Researcher: The target is a PTS EIIB type-3 domain-containing protein from the Terrabacteria group, with this sequence: MKKIVLLCSQGASTSILVKAMEKAAAQMEYACDIHAYSINELNQVKDSADIILLGPQIRFQEAKVKQEASCKVMTIDMAMYGMMDGKGVLEVVKKEIG

The starting design is an 84-residue minibinder: NNGKLTEEEKQELRDFLREMREVVEKYKKGRGMTREFLLMIIREAIQGVEKSVREYKEHGLDPEGVKLYEEAIEELKELVRELQ

Predicted starting complex, target first:
Amino acid sequence: MKKIVLLCSQGASTSILVKAMEKAAAQMEYACDIHAYSINELNQVKDSADIILLGPQIRFQEAKVKQEASCKVMTIDMAMYGMMDGKGVLEVVKKEIG
Amino acid sequence: NNGKLTEEEKQELRDFLREMREVVEKYKKGRGMTREFLLMIIREAIQGVEKSVREYKEHGLDPEGVKLYEEAIEELKELVRELQ
Repeated sequence: MKKIVLLCSQGASTSILVKAMEKAAAQMEYACDIHAYSINELNQVKDSADIILLGPQIRFQEAKVKQEASCKVMTIDMAMYGMMDGKGVLEVVKKEIG
Repeated sequence: NNGKLTEEEKQELRDFLREMREVVEKYKKGRGMTREFLLMIIREAIQGVEKSVREYKEHGLDPEGVKLYEEAIEELKELVRELQ
């Protein structure tokens, strides 16, 4: 069971993407747990996540998040985010953490 | 860090603003995201940068860093105006 954390500022858009990813995960039979958190909650989740994904609207904080987290950190591609491409995002995640 | 933005953080901010401008310009050419979704993303970005500025002011981010973030907010607000 992989734990995927999405970080946002206060994103309604992130909730839409989480739902798309959950649908894709079921279709792909990829065992994962996907939750969105505020960037302010990073300390609460950083040690339990297998990967942290940043929404593109907070990409400017990627270096800070990488400094604090021990897991893989990456920003979601803007085009995938705009399309709500949950499957595309999960395929990238699977490539990065298996 | 010592309350200063690293060069990496500064470059990330510049790249972020460039990307946001590019997405808006693509929209003006009839491509990419819907106007409503793009406005949502840009407004979420503004809120995030504003929150970061407040936290950094409270925790000693130097005046150069604060100025860069404030300039970013103004550029993002201009993008919103261009879409309205």

Where do they meet?

Modeller: The binder's first two helices cover a patch of target loops and helices. Helix 1 lies against target Gln57, Arg59, Phe60, Glu62, Ala63 and Met78. Helix 2 shares Gln57 and Phe60 and also reaches target Ser9, Ser13, Tyr81 and Gly82. All structures and outcomes here are computed predictions, judged at the interface rather than measured.

Researcher: What does Phe16Pro do in the binder's helix 1?

Modeller: It underperforms the starting design in silico. Phe16 rests against target Gln57 and Phe60, whereas the proline design cannot be placed reliably. Proline removes the aromatic ring and lacks the backbone NH that a helix uses for hydrogen bonding, so either loss could matter.

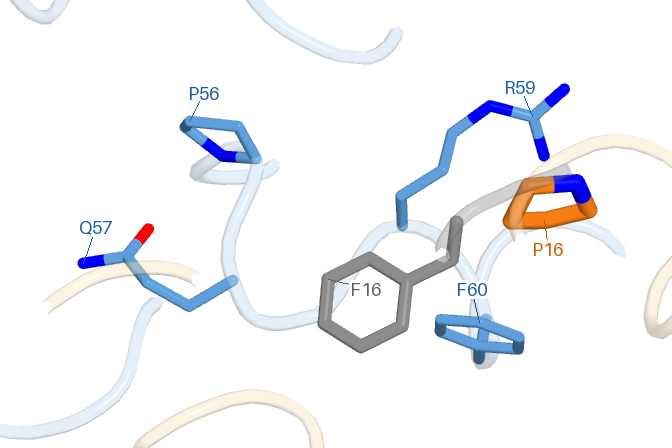
Phe16Pro near target Gln57, Arg59 and Phe60, with the old side chain gray, the new one orange and target residues blue. Throughout, dashed lines are the polar contacts of just the one model drawn; the text follows the consensus of the predictions, so the two can differ.

Researcher: And Phe16Gln at the same position?

Modeller: Predicted affinity falls sharply, and again no dependable binding arrangement emerges. Glutamine suits helices, which suggests that this position also needs a hydrophobic side chain to cover target Phe60.

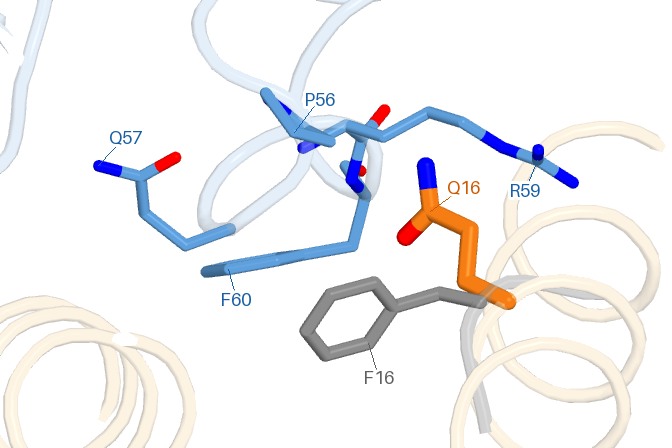
Phe16Gln, overlaid on the earlier design's pose, beside target Gln57, Arg59 and Phe60.

Researcher: What about Glu9Gly, earlier in helix 1?

Modeller: That design is less likely to bind, by the model. Glu9 only grazes target Ala63, Lys64 and Gln67, yet with glycine the binder's placement becomes uncertain. Such faint contacts explain little, though glycine's flexibility may weaken the helix.

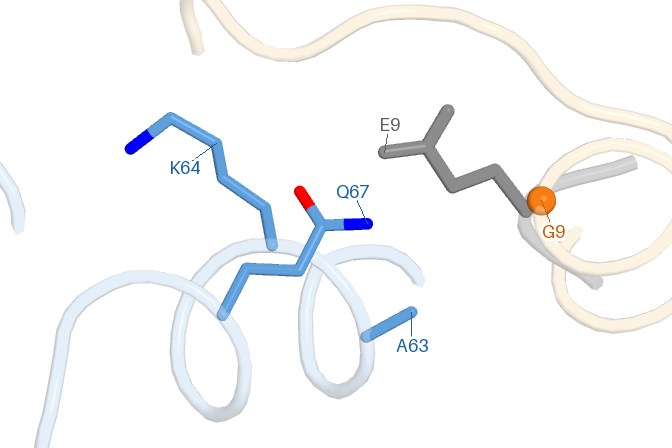
Glu9Gly with target Ala63, Lys64 and Gln67.

Researcher: Suppose Glu12Trp in helix 1 comes with Tyr56Trp in helix 2.

Modeller: The pair underperforms badly in silico, leaving the starting design as the incumbent. Glu12 hydrogen bonds to the backbone of target Ala63, while binder Tyr56 has no consistent target partner. The double mutant finds no convincing position on the target. Tryptophan cannot replace a carboxylate as a hydrogen bond acceptor, but either mutation could be responsible.

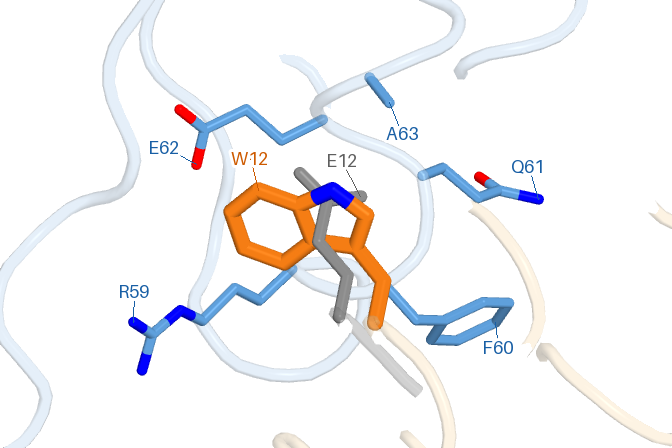
Glu12Trp beside the target stretch from Arg59 to Ala63.

Researcher: How does Gly48Ser in helix 2 fare?

Modeller: Predicted affinity rises, and this becomes the incumbent. Glycine hardly reaches target Ser9 and Phe60, whereas serine settles against the Phe60 ring. Elsewhere, binder Met20 gains contact with target Met78. A small side chain probably fills spare room, and replacing glycine may also steady the helix.

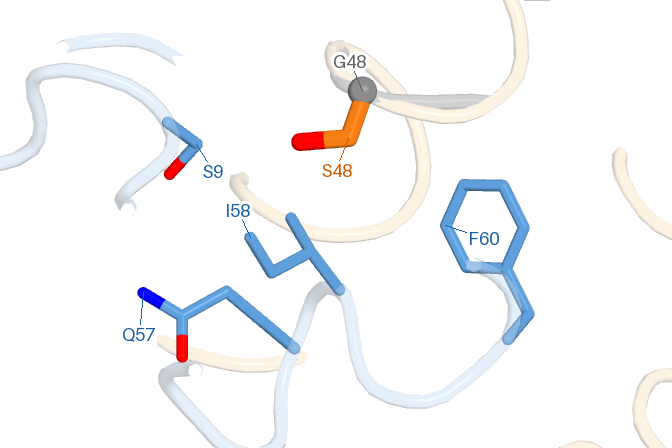
Gly48Ser among target Ser9, Gln57, Ile58 and Phe60.

Researcher: On that background, what about Met33Ile in the loop before helix 2, with Arg81Lys in helix 3?

Modeller: By the model, binding is less likely, so neither is kept. Met33 lies against target Met78, while isoleucine touches target Gly82 instead, and binder Glu19 gains packing against target Arg59. Binder position 81 makes no lasting contact in either form. I suspect the shorter, branched isoleucine fits less well, although its effect isn't isolated.

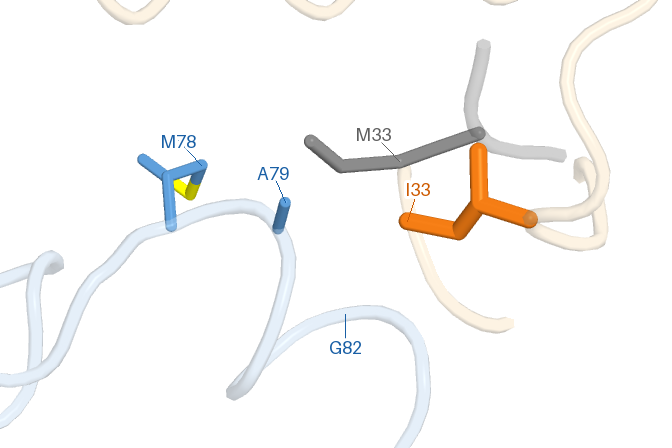
Met33Ile near target Met78, Ala79 and Gly82.

Researcher: What if Glu12Asp shortens that acidic side chain in helix 1?

Modeller: It outperforms the incumbent in silico and is carried forward with Ser48. Both acids hydrogen bond to the backbone of target Glu62 and Ala63 and touch target Phe60, but aspartate no longer brings its charge close to Glu62. It plausibly keeps the anchor with less repulsion. Binder Thr6 and Glu9 also pick up target Gln67 and Lys64, respectively, while binder Glu44 loses a hydrogen bond to target Ser13.

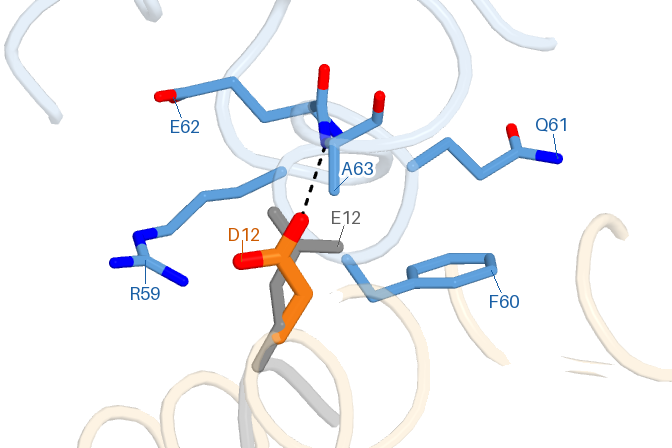
Glu12Asp with target Phe60, Glu62 and Ala63.

Researcher: And the same shortening in helix 2, Glu44Asp?

Modeller: Predicted affinity is essentially unchanged, and Glu44 stays. Aspartate gives up the hydrogen bond to target Gln57 but still leans against that residue, so the bond seems to contribute little here.

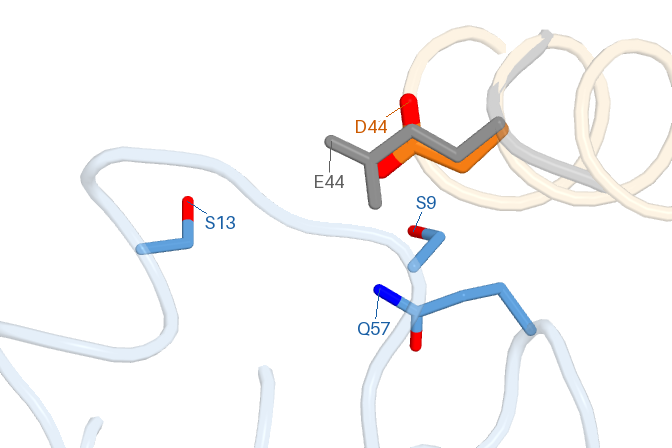
Glu44Asp near target Ser9, Ser13 and Gln57.

Researcher: What happens with Phe16Met in helix 1 and Phe37Ala in helix 2 together?

Modeller: This design is far more likely to bind, by the model, and becomes the incumbent. Met16 keeps target Arg59 and Phe60 but lets go of Gln57. Ala37 retains target Gly82 and gives up Met78 and Tyr81. Around them, binder Leu13 meets target Phe60, binder Val23 meets target Met78, and binder Asp15 forms a salt bridge with target Arg59. The recent Thr6 and Glu9 contacts disappear, as does that of binder Ile41 with target Gln57. Removing bulky rings may let the helices seat better, but neither mutation can be credited alone.

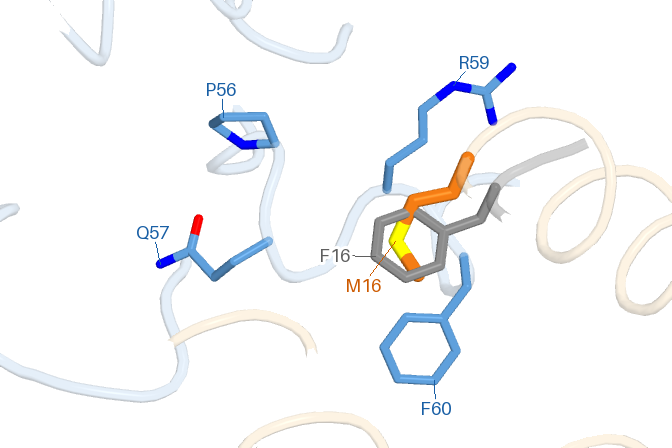
Phe16Met beside target Gln57, Arg59 and Phe60.

Researcher: From there, how about Glu9Phe in helix 1 combined with Glu44Asp?

Modeller: Predicted affinity falls steeply. Phe9 packs against target Ala63, Lys64 and Gln67, where glutamate made only glancing contact. Asp44 still touches target Gln57 but lacks the hydrogen bonds that Glu44 now makes to target Ser13 and Tyr81. A ring may suit that largely polar edge poorly, or the shorter acid, neutral in its effect earlier, may cost more on this background.

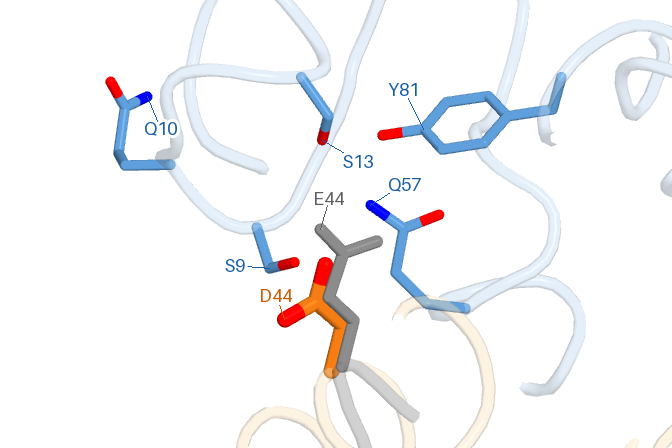
Glu44Asp with target Ser13, Gln57 and Tyr81.

Researcher: What does Leu13Val do in helix 1?

Modeller: It performs on a par with the incumbent in silico, so leucine remains. Both side chains reach target Phe60, and binder Glu9 regains target Lys64. A smaller hydrophobic residue appears sufficient here.

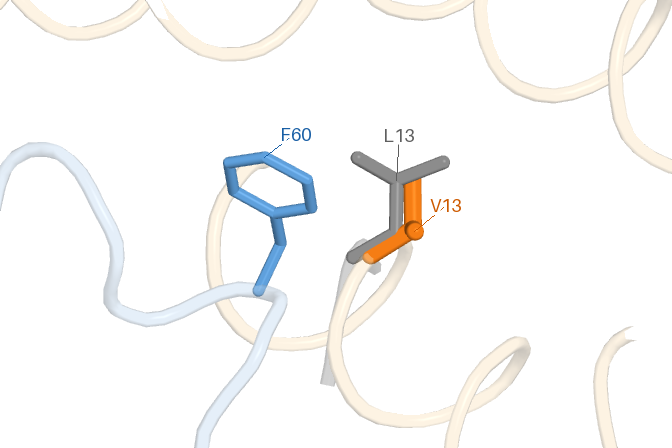
Leu13Val next to target Phe60.

Researcher: And Ser48Val, back in helix 2?

Modeller: Valine underperforms in silico. In the incumbent, Ser48 hydrogen bonds to target Ser9 as well as touching Phe60. Valine contacts target Ser9, Ile58 and Phe60 but has no hydroxyl, and binder Glu44 also loses its bonds to target Ser13 and Tyr81. The extra packing apparently cannot repay the lost polar interactions.

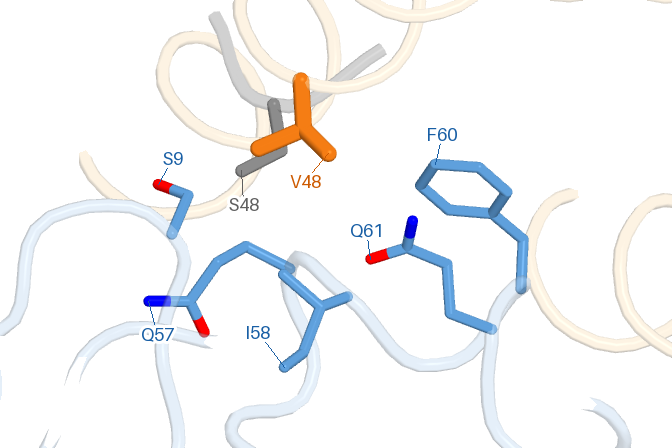
Ser48Val among target Ser9, Ile58 and Phe60.

Researcher: What about Ile41Val with Ser48Tyr, both in that helix?

Modeller: The model makes this design less likely to bind. Val41 preserves isoleucine's contacts with target Pro56, Met78 and Tyr81. Tyr48 bonds to the backbone of target Ser9 and lies against Ile58 and Phe60. However, binder Asp12 and Asp15 lose their salt bridges to target Arg59, and binder Met40 leaves target Met84. Binder Glu19 gains a bond to the backbone of target Met78 but approaches the like charge of target Asp77. The large ring may be shifting the whole binder, though valine could contribute.

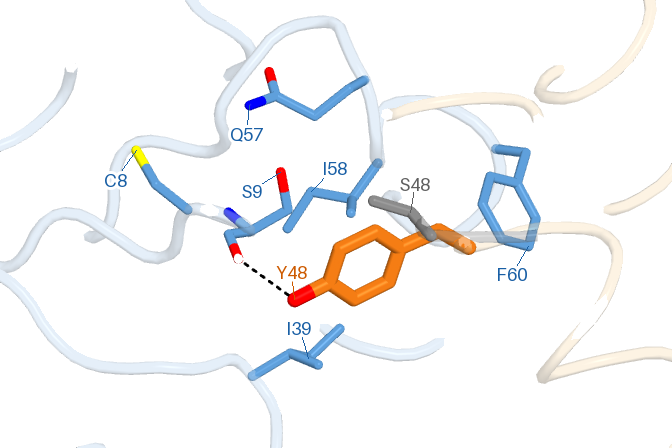
Ser48Tyr near target Ser9, Gln57, Ile58 and Phe60.

Researcher: What if Glu44Gln removes that charge from helix 2?

Modeller: Predicted affinity holds about level, and the incumbent stands. Glutamine keeps the bond to target Ser13 and the contact with Gln57, loses the bond to Tyr81, and adds contact with target Gln10. A negative charge seems dispensable at this position.

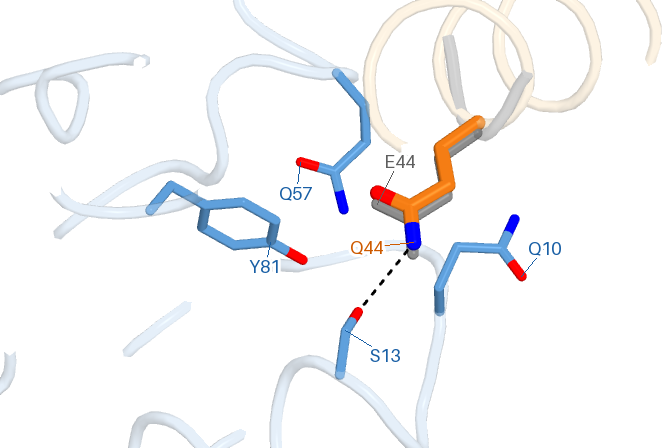
Glu44Gln with target Gln10, Ser13, Gln57 and Tyr81.

Researcher: And Asp15Thr in helix 1?

Modeller: Binding is about as likely as before, by the model, so Asp15 stays. Threonine rests against target Arg59 in place of the salt bridge, and binder Glu19 loses its own bridge to that arginine. The contacts don't readily explain the tie, although exposed salt bridges often add little because water competes for the charges.

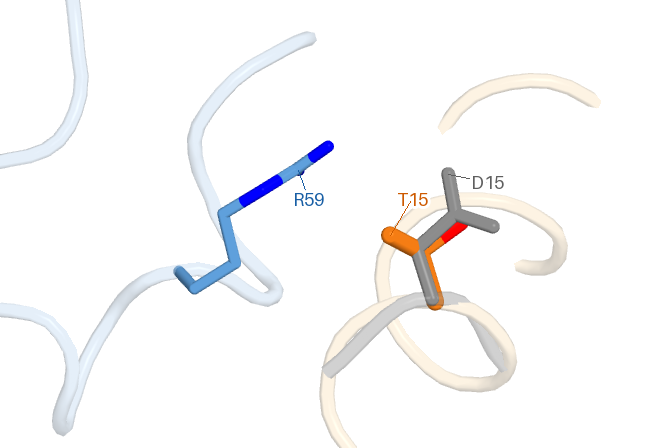
Asp15Thr beside target Arg59.

Researcher: How do Asp12Pro in helix 1 and Glu44Arg in helix 2 fare together?

Modeller: They underperform by a wide margin in silico. Pro12 touches target Phe60 and Glu62 but loses aspartate's backbone bonds to Glu62 and Ala63 and its bridge to Arg59. Arg44 stays against target Gln57 without bonding to Ser13 or Tyr81. Binder Asp15 also loses its salt bridge, and binder Ala37 and Met40 lose packing. Both polar anchors are disrupted at once, so their shares of the damage are unknown.

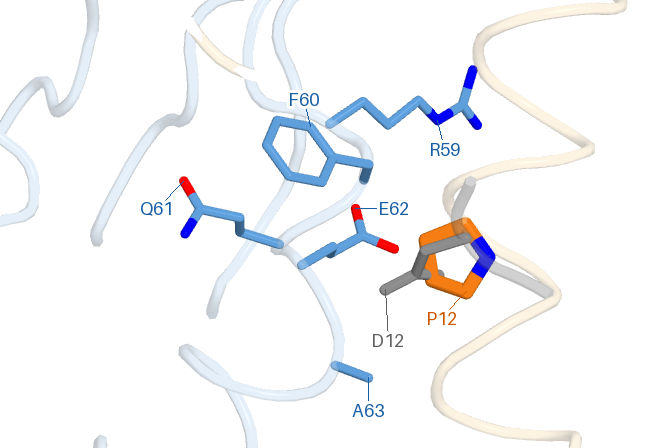
Asp12Pro near target Arg59, Phe60, Glu62 and Ala63.

Researcher: What about the helix 2 neighbours Gln47Arg and Ser48Asp?

Modeller: Predicted affinity falls. Gln47 only brushes target Gln10, and arginine finds no stable partner. Asp48 keeps a bond to target Ser9 and touches Ile58 and Phe60, but binder Asp12 and Asp15 lose their bridges to target Arg59, and binder Glu19 nears target Asp77. Placing a charge beside hydrophobic residues may be costly, though the arginine's part can't be separated.

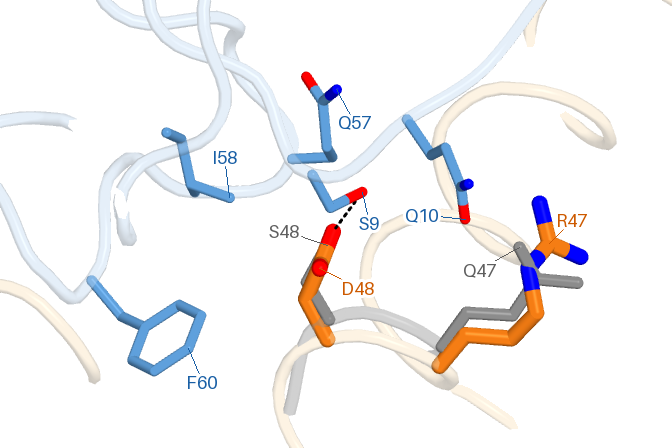
Ser48Asp and Gln47Arg with target Ser9, Gln10, Ile58 and Phe60.

Researcher: Which design comes out best overall?

Modeller: The one carrying Glu12Asp, Phe16Met, Phe37Ala and Gly48Ser, which far outperforms the starting design in silico and has a confidently predicted interface: NNGKLTEEEKQDLRDMLREMREVVEKYKKGRGMTREALLMIIREAIQSVEKSVREYKEHGLDPEGVKLYEEAIEELKELVRELQ

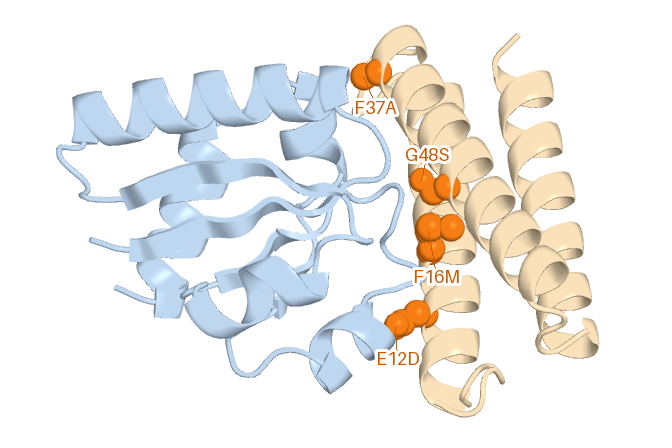
The whole final complex, with the target pale blue, the binder pale orange and side chains that differ from the start as orange spheres.

Researcher: So what does this target want from a binder?

Modeller: The predictions favor hydrophobic cover over two areas. Binder Leu13, Met16, Val49 and Tyr69 surround target Phe60, while binder Met20, Val23, Met33, Met40 and Ile41 cover the patch around target Met78 and Tyr81. On the binder, valine also serves at 13, and methionine at 16 paired with alanine at 37 is preferred to two phenylalanines.

They also favor closely fitted polar groups. Binder position 12 does best with a short acid that bonds to the target backbone while staying clear of the Glu62 charge. Position 48 suits a small, uncharged serine between target Ser9 and Phe60. At 44, either glutamate or glutamine reaches target Ser13, and the salt bridge from 15 appears optional.

The predictions argue against proline or glycine at the helix 1 positions tried, glutamine at 16 and valine at 48. With less certainty, because these came in pairs, they also disfavor aromatic rings at 9, 12 or 48, isoleucine at 33, arginine at 44 and an acid at 48.